The chemical problem at this site is that greasy and charged surfaces lie side by side. The target, a phage protein, offers valine, methionine and aromatic side chains among many acidic groups and a few basic ones, so a binder has to cover the former while accommodating the latter. The binder here is a nanobody, numbered sequentially along its chain rather than by an antibody scheme. Every structure, gain, loss and tie below is a computational estimate, with nothing measured.

Target: MPEQKIVFIQQAPVIRDENGFFQHPDMPDFDEGDGEKCKAWVAEQALEVGMVELEYASDKAVADRYFEAGDPDCSYWEPDRPDGEGWFCLAIHDTDDGPVCWWARRVVTP

Starting nanobody: EVQLVESGGGLVQTGDSLRLSCAASGSDSAFNQMAWFRQAPGKQRELVARVTSGGTADYADFAKVRFTISRDTAKQTVYLQMSSLRPEDTAVYYCAVYEFFKKYWGQGTQVTVSS

Predicted complex (target, then binder):
Amino acid sequence: MPEQKIVFIQQAPVIRDENGFFQHPDMPDFDEGDGEKCKAWVAEQALEVGMVELEYASDKAVADRYFEAGDPDCSYWEPDRPDGEGWFCLAIHDTDDGPVCWWARRVVTP
Amino acid sequence: EVQLVESGGGLVQTGDSLRLSCAASGSDSAFNQMAWFRQAPGKQRELVARVTSGGTADYADFAKVRFTISRDTAKQTVYLQMSSLRPEDTAVYYCAVYEFFKKYWGQGTQVTVSS
């Protein structure tokens, strides 16, 4: 069988749709139940991942606005970035508890 | 199925330290940011701290100085070291683990800080 080449995901422009959602163009389309596929992909890509929730945004007015409005629009939300350098956005997507933003950065191996 | 077990709560005095632990099992899983929340009587649950899969921490303002979150990725365990405890830190402390589409909660552990 031919050897598979791994294309390592890189930072991309964050172009959010009309509701403020985003998925990195090189991130696979994961569905519910794809936890093992997600884990394998993250390990293959050598990524550290972290997430922030709109519900617990540092700007509490953003959370109040979103949950009071009752619609999916989170375009005004600027998700908090994890501490440190090198973070890029993987996704901004809805969940049962409201929008979340996933951040990633490359694990540096000494 | 993911299960979370918190431990380490108890009754302590103002100024004491306390270390909470939370072990995740059935973790299958995945994207695994972990976090601590707390809920005091009559108040809404609030974020205390969260830690990325690689150990990068982020804190609520009230926790930045006195609390430290850390994790052991080999054991899927998250810790909260609390220092200089005050009566206003009295709450049920919950751990959470995040998968890409779901968040799982523990049952909580009570921390009570007497004057």

In the starting model, CDR1 and CDR2 lie along the target strand running from E48 to E53, with the binder's F31 against target V42, V49 and W102. CDR3 reaches toward target H93 and the loop around F30, while framework residues F37 and L47 cover target Y56. All replacements are in the binder, and each mutant is compared with the baseline, meaning the best design so far.

For binding to the target, T56N is predicted to be inconsequential. In CDR2, the binder's T56 hydrogen-bonds to target E48 and R105 and rests against D83 and W87. Asparagine keeps the W87 contact but bonds to the D83 backbone instead. Elsewhere, binder S53 loses its backbone pairing with target V49, and binder E99 gains a salt bridge to target K39. These changes may roughly cancel, and the baseline keeps threonine.

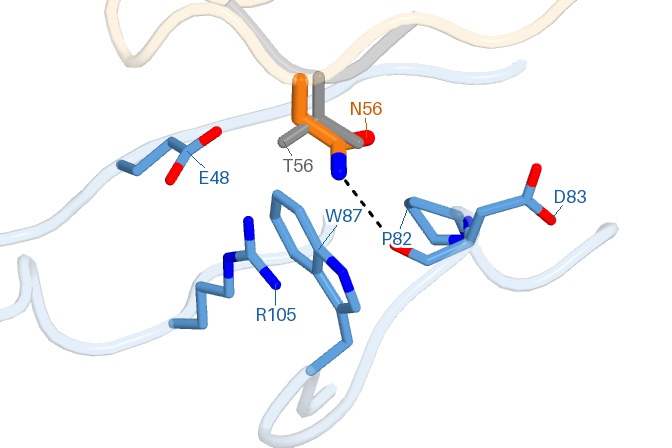
T56N near target E48, D83, W87 and R105, with the old side chain gray, the new one orange and target residues blue. Only one of the repeated predictions is pictured each time, with dashes for its possible hydrogen bonds; some don't hold up in repeat predictions, and the text doesn't count them.

With F100H, the computed change in binding is a decrease. F100, in CDR3, nestles among target M27, C38, A91, H93 and W102, and its backbone hydrogen-bonds to H93. Histidine gives all that up for a contact with G35. A smaller, more polar ring is probably a poor filling for this largely hydrophobic pocket.

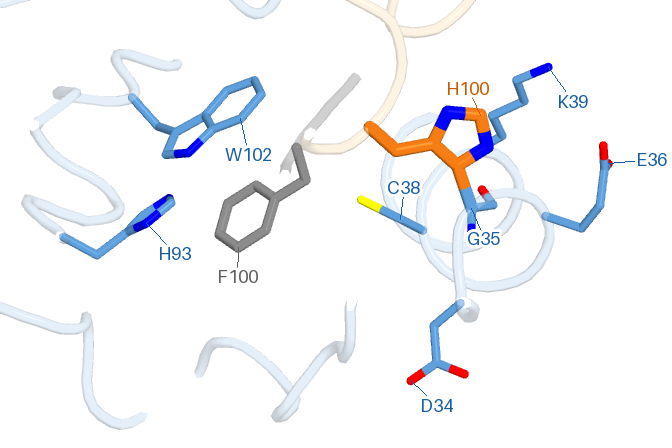
F100H with target G35, C38, H93 and W102.

Y98K is expected to weaken affinity greatly. The CDR3 tyrosine lies against target M51 and E53 and hydrogen-bonds to E53. Lysine still reaches M51 and forms a salt bridge with E53, but binder K103 loses its own bridge to target D97. My reading is that an exposed ion pair cannot make up for a broad, rigid ring, even on an acidic surface.

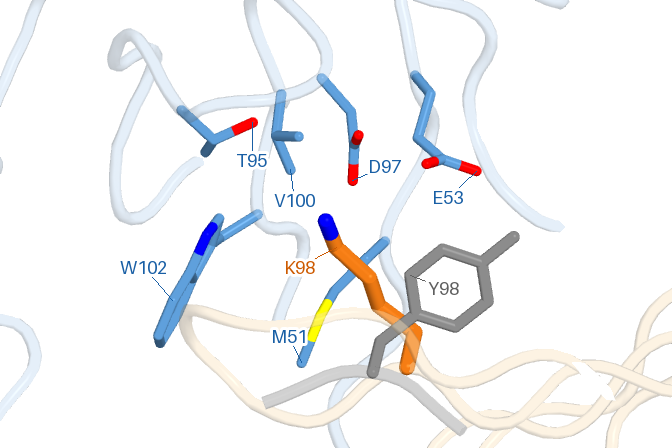
Y98K with target M51, E53 and D97.

The model estimates that Q33T leaves binding about the same. Q33, in CDR1, touches target G50 and M51 and hydrogen-bonds to the M51 backbone. Threonine keeps that bond and drops the packing, which suggests that the packing is worth little. Glutamine stays.

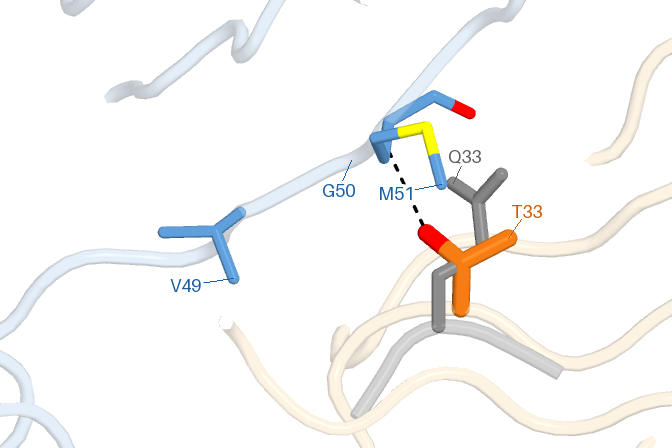
Q33T beside target V49, G50 and M51.

Against the baseline, T56R is predicted to bind far more weakly. Arginine makes a salt bridge with target E48, but it also brings positive charge up to target R105 and gives up threonine's contacts with D83 and W87. Repulsion and extra bulk plausibly outweigh the new ion pair.

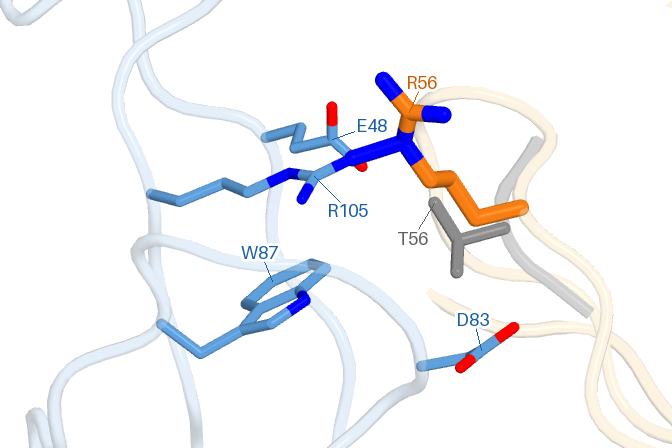
T56R among target E48, D83, W87 and R105.

Under Q33R, the modelled interface becomes much weaker. Where glutamine sits against target G50 and M51, the arginine mutant yields no reliable placement, so there are no new contacts to interpret. A long, charged side chain may not fit so close to the strand, but that is a guess.

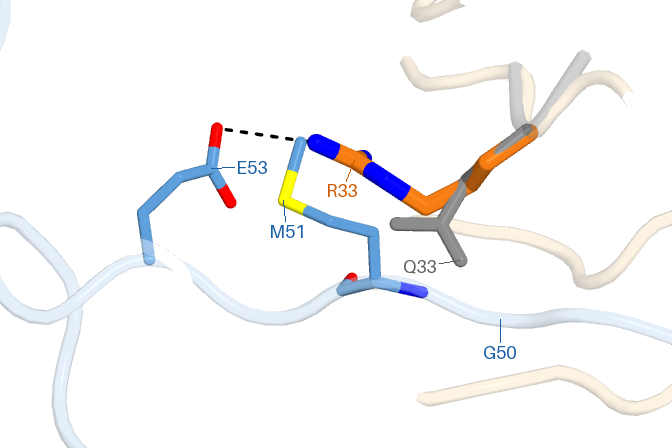
Q33R with target G50, M51 and E53.

T56I is predicted to be harmful to binding. Isoleucine is branched like threonine and touches target D83, W87 and R105, but it has no hydroxyl to bond with E48 and R105. Binder T52 also loses its hold on E48, although the binder's G54 backbone picks up a bond there. Nonpolar contact alone seems insufficient between these charged groups.

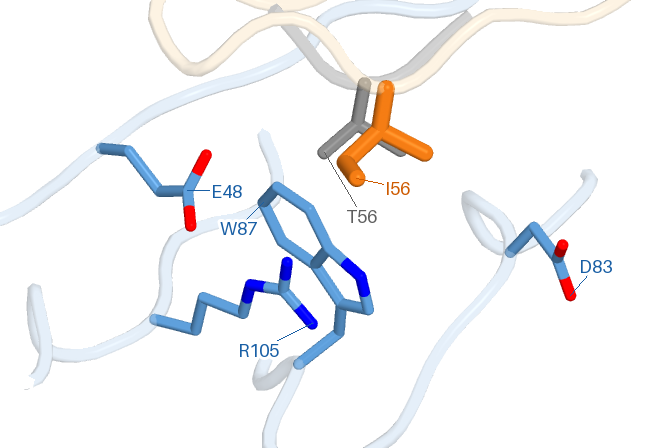
T56I with target E48, D83, W87 and R105.

For T56R+F100W, the computed change is a large decrease in binding. The arginine now bonds to the target's D83 backbone but remains near R105. Tryptophan keeps target M27, C38 and W102 and adds L90, while losing A91 and H93. Since T56R alone already does very badly, this mutant cannot tell us whether the pocket accepts a larger ring.

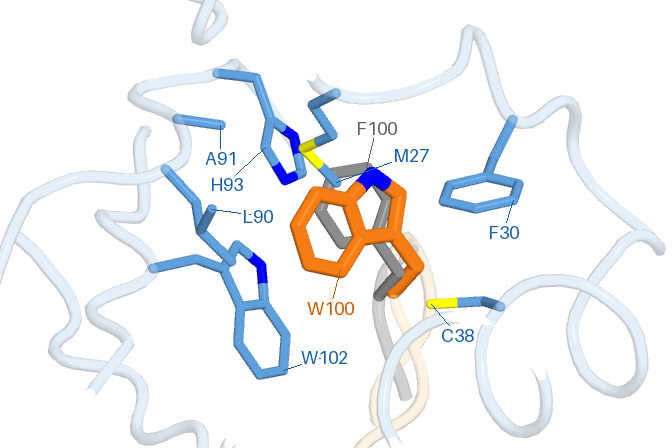
F100W with target M27, C38, L90, A91, H93 and W102.

T56D lowers predicted affinity sharply. It mirrors the arginine case: aspartate forms a salt bridge with target R105 but sits near the negative E48. Binder S53 also loses its backbone pairing with target V49, and a new bridge from binder R50 to target E53 does not rescue the design. With opposite charges flanking position 56, either charge on the binder probably meets a repulsive neighbor, which would explain why neutral, polar threonine and asparagine fare best.

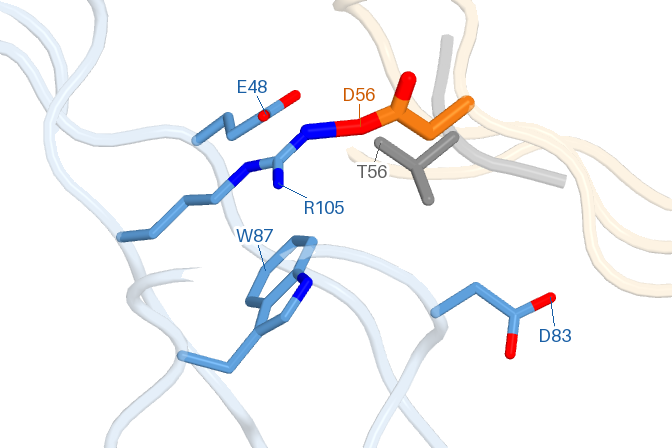
T56D with target E48, D83, W87 and R105.

The model estimates that D28Y+G54A diminishes binding. In CDR1, D28 only grazes target E36 and K39, and tyrosine merely brushes K39. In CDR2, alanine makes closer contact with target E48 than glycine does, but the neighboring binder residue S53 loses its hydrogen bonds to target V49. The added methyl may disturb the turn, though the two replacements cannot be separated. The starting design is still the baseline.

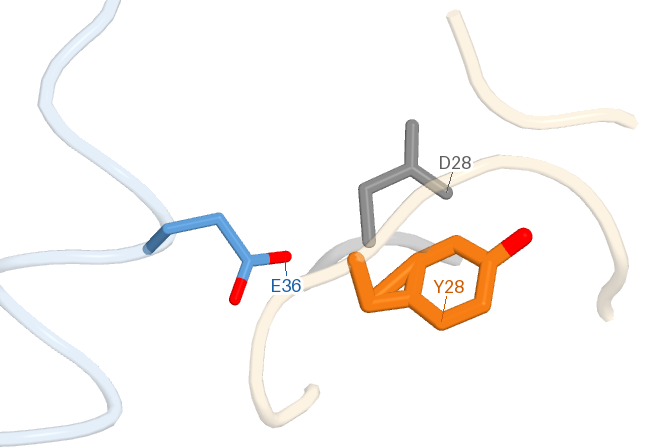
D28Y near target E36.

Relative to the baseline, D28T+A30P comes out stronger in the prediction. Threonine 28 hydrogen-bonds to the target's helical E36 through both side chain and backbone, where aspartate hardly makes contact. Binder S27 and S29 also gain bonds to E36, and S27 to K39. Proline 30, like the alanine before it, only skims target K39. Swapping an acid for a hydroxyl near a glutamate makes chemical sense, and proline may stiffen the loop, but neither is tested alone. This pair becomes the baseline.

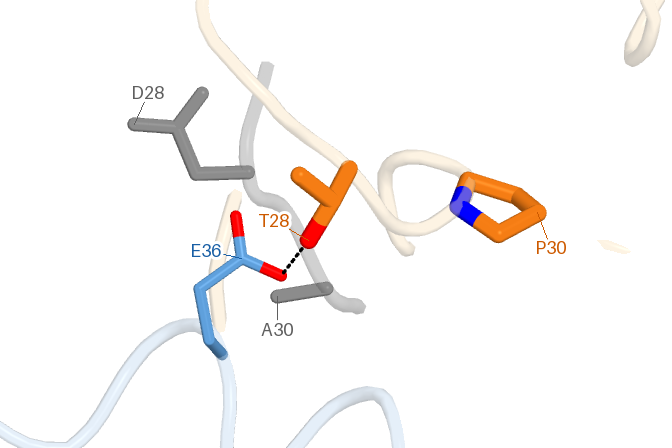
D28T+A30P near target E36, with the old binder laid onto the new pose.

Under N32L, the interface is expected to become stronger. In this baseline, CDR1's N32 lies against target V49 and W102. Leucine keeps those contacts and extends to K39 and V42 on the helix, while the backbone of binder F100 regains its bond to target H93. A hydrocarbon likely suits this patch better than an amide, which must shed water to sit there. N32L is carried forward along with D28T+A30P.

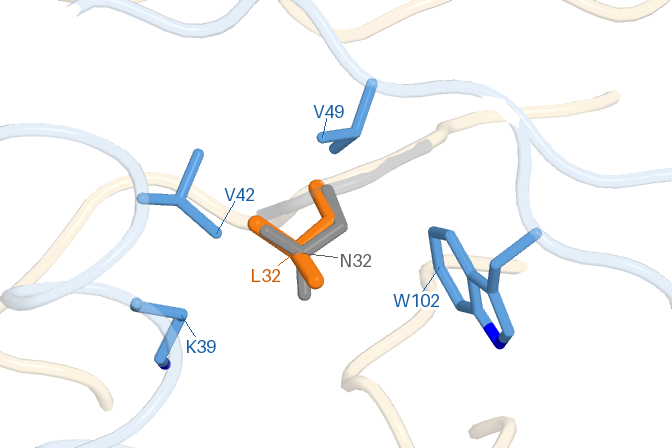
N32L with target K39, V42, V49 and W102.

For predicted binding, Q33G makes little difference. Glycine loses glutamine's packing and hydrogen bond at target M51, and binder S29 loses its backbone bond to target E36. The contacts do not explain the tie, but together with Q33T it suggests that this side chain contributes little. The baseline keeps Q33.

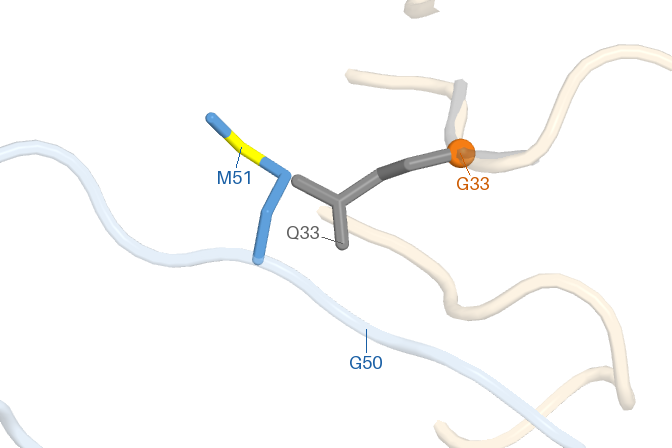
Q33G beside target G50 and M51.

With L32W+F101Q, computed binding falls steeply. Tryptophan keeps all of leucine's partners and adds target C38, but binder T28 and S29 lose bonds to target E36. In CDR3, F101 lies across target F30, D31, E32 and H93, whereas glutamine only grazes F30 and E32. The cause could be a displaced CDR1, the missing aromatic ring at 101, or both.

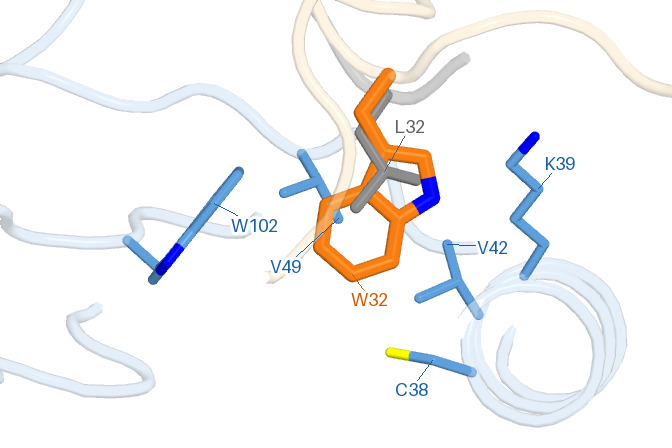
L32W with target C38, K39, V42, V49 and W102.

S29P+L32Y is predicted to reduce affinity. Binder S29 bonds to target E36 and touches K39, while L32 covers the hydrophobic patch, and neither replacement holds any lasting contact with the target. Binder S27 and T28 lose bonds to E36 as well. Proline lacks both the hydroxyl and the backbone NH of serine, and tyrosine may be too large, so either could be responsible.

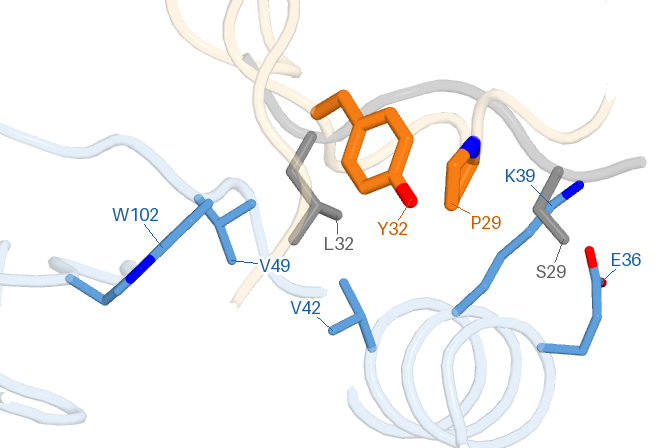
S29P+L32Y with target E36, K39, V42, V49 and W102.

The model estimates that S27H does not appreciably change binding. Serine's hydrogen bonds to target E36 and K39 disappear, histidine finds no stable partner, and binder T28 loses its backbone bond to E36. Bonds at this edge may be worth little more than bonds to water. Serine stays.

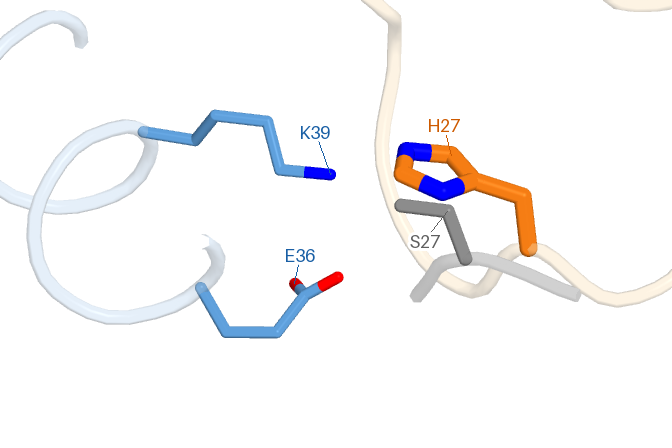
S27H near target E36 and K39.

Compared with the baseline, T52R is predicted to bind more weakly. In CDR2, T52 hydrogen-bonds to target E48 and fits against V49, G50 and W87. Arginine reaches P82 and the M51 backbone but loses the E48 bond and the V49 and W87 contacts. Farther away, binder L47 leaves target Y56 and binder K103 loses its bridge to target D97. Despite some new polar contacts, the long side chain seems to shift the nanobody out of its fit.

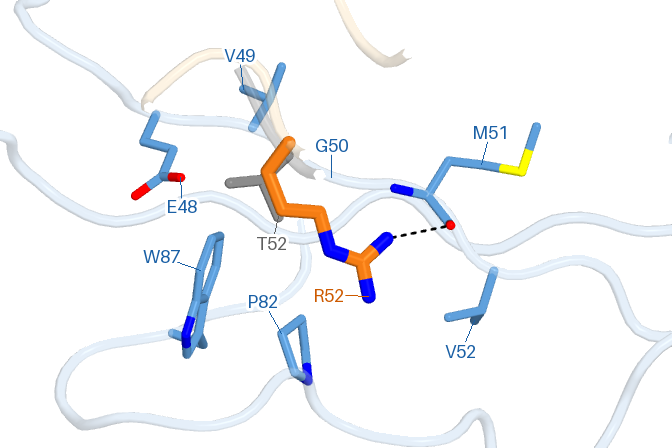
T52R with target E48, V49, G50, M51, P82 and W87.

The best design overall is D28T+A30P+N32L, with a confidently modelled interface and predicted binding far stronger than at the start. All its replacements are in CDR1, where L32 now occupies the patch that the binder's F31 covers in the starting model.

Final nanobody: EVQLVESGGGLVQTGDSLRLSCAASGSTSPFLQMAWFRQAPGKQRELVARVTSGGTADYADFAKVRFTISRDTAKQTVYLQMSSLRPEDTAVYYCAVYEFFKKYWGQGTQVTVSS

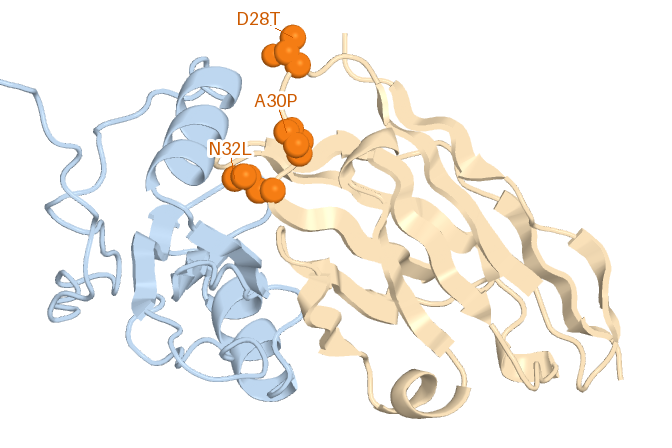
The whole final complex, with the target pale blue, the binder pale orange and the side chains that differ from the start shown as orange spheres.

For this target, the predictions favor a hydrophobic center with small, neutral, polar residues around it. On the binder, that means leucine at 32 against target V42, V49 and W102, phenylalanine at 100 in the pocket by M27 and C38, and tyrosine at 98 over M51 and E53. F101 is probably worth keeping too, although it is never changed alone. Target E36 is well served by threonine at 28 and serine at 29, in a loop with proline at 30. Near target E48, the models favor threonine at 52, threonine or asparagine at 56, and a CDR2 that stays close to the V49 strand. Position 27 tolerates histidine, and 33 tolerates smaller residues.

The predictions argue against either charge or a purely nonpolar side chain at 56, arginine at 33 or 52, lysine at 98 and histidine at 100. Large aromatics at 32 are suspect, though they appear only in double mutants. Acidic as this target is, every mutant that adds a lysine or arginine is predicted to bind less well, even when it gains a salt bridge.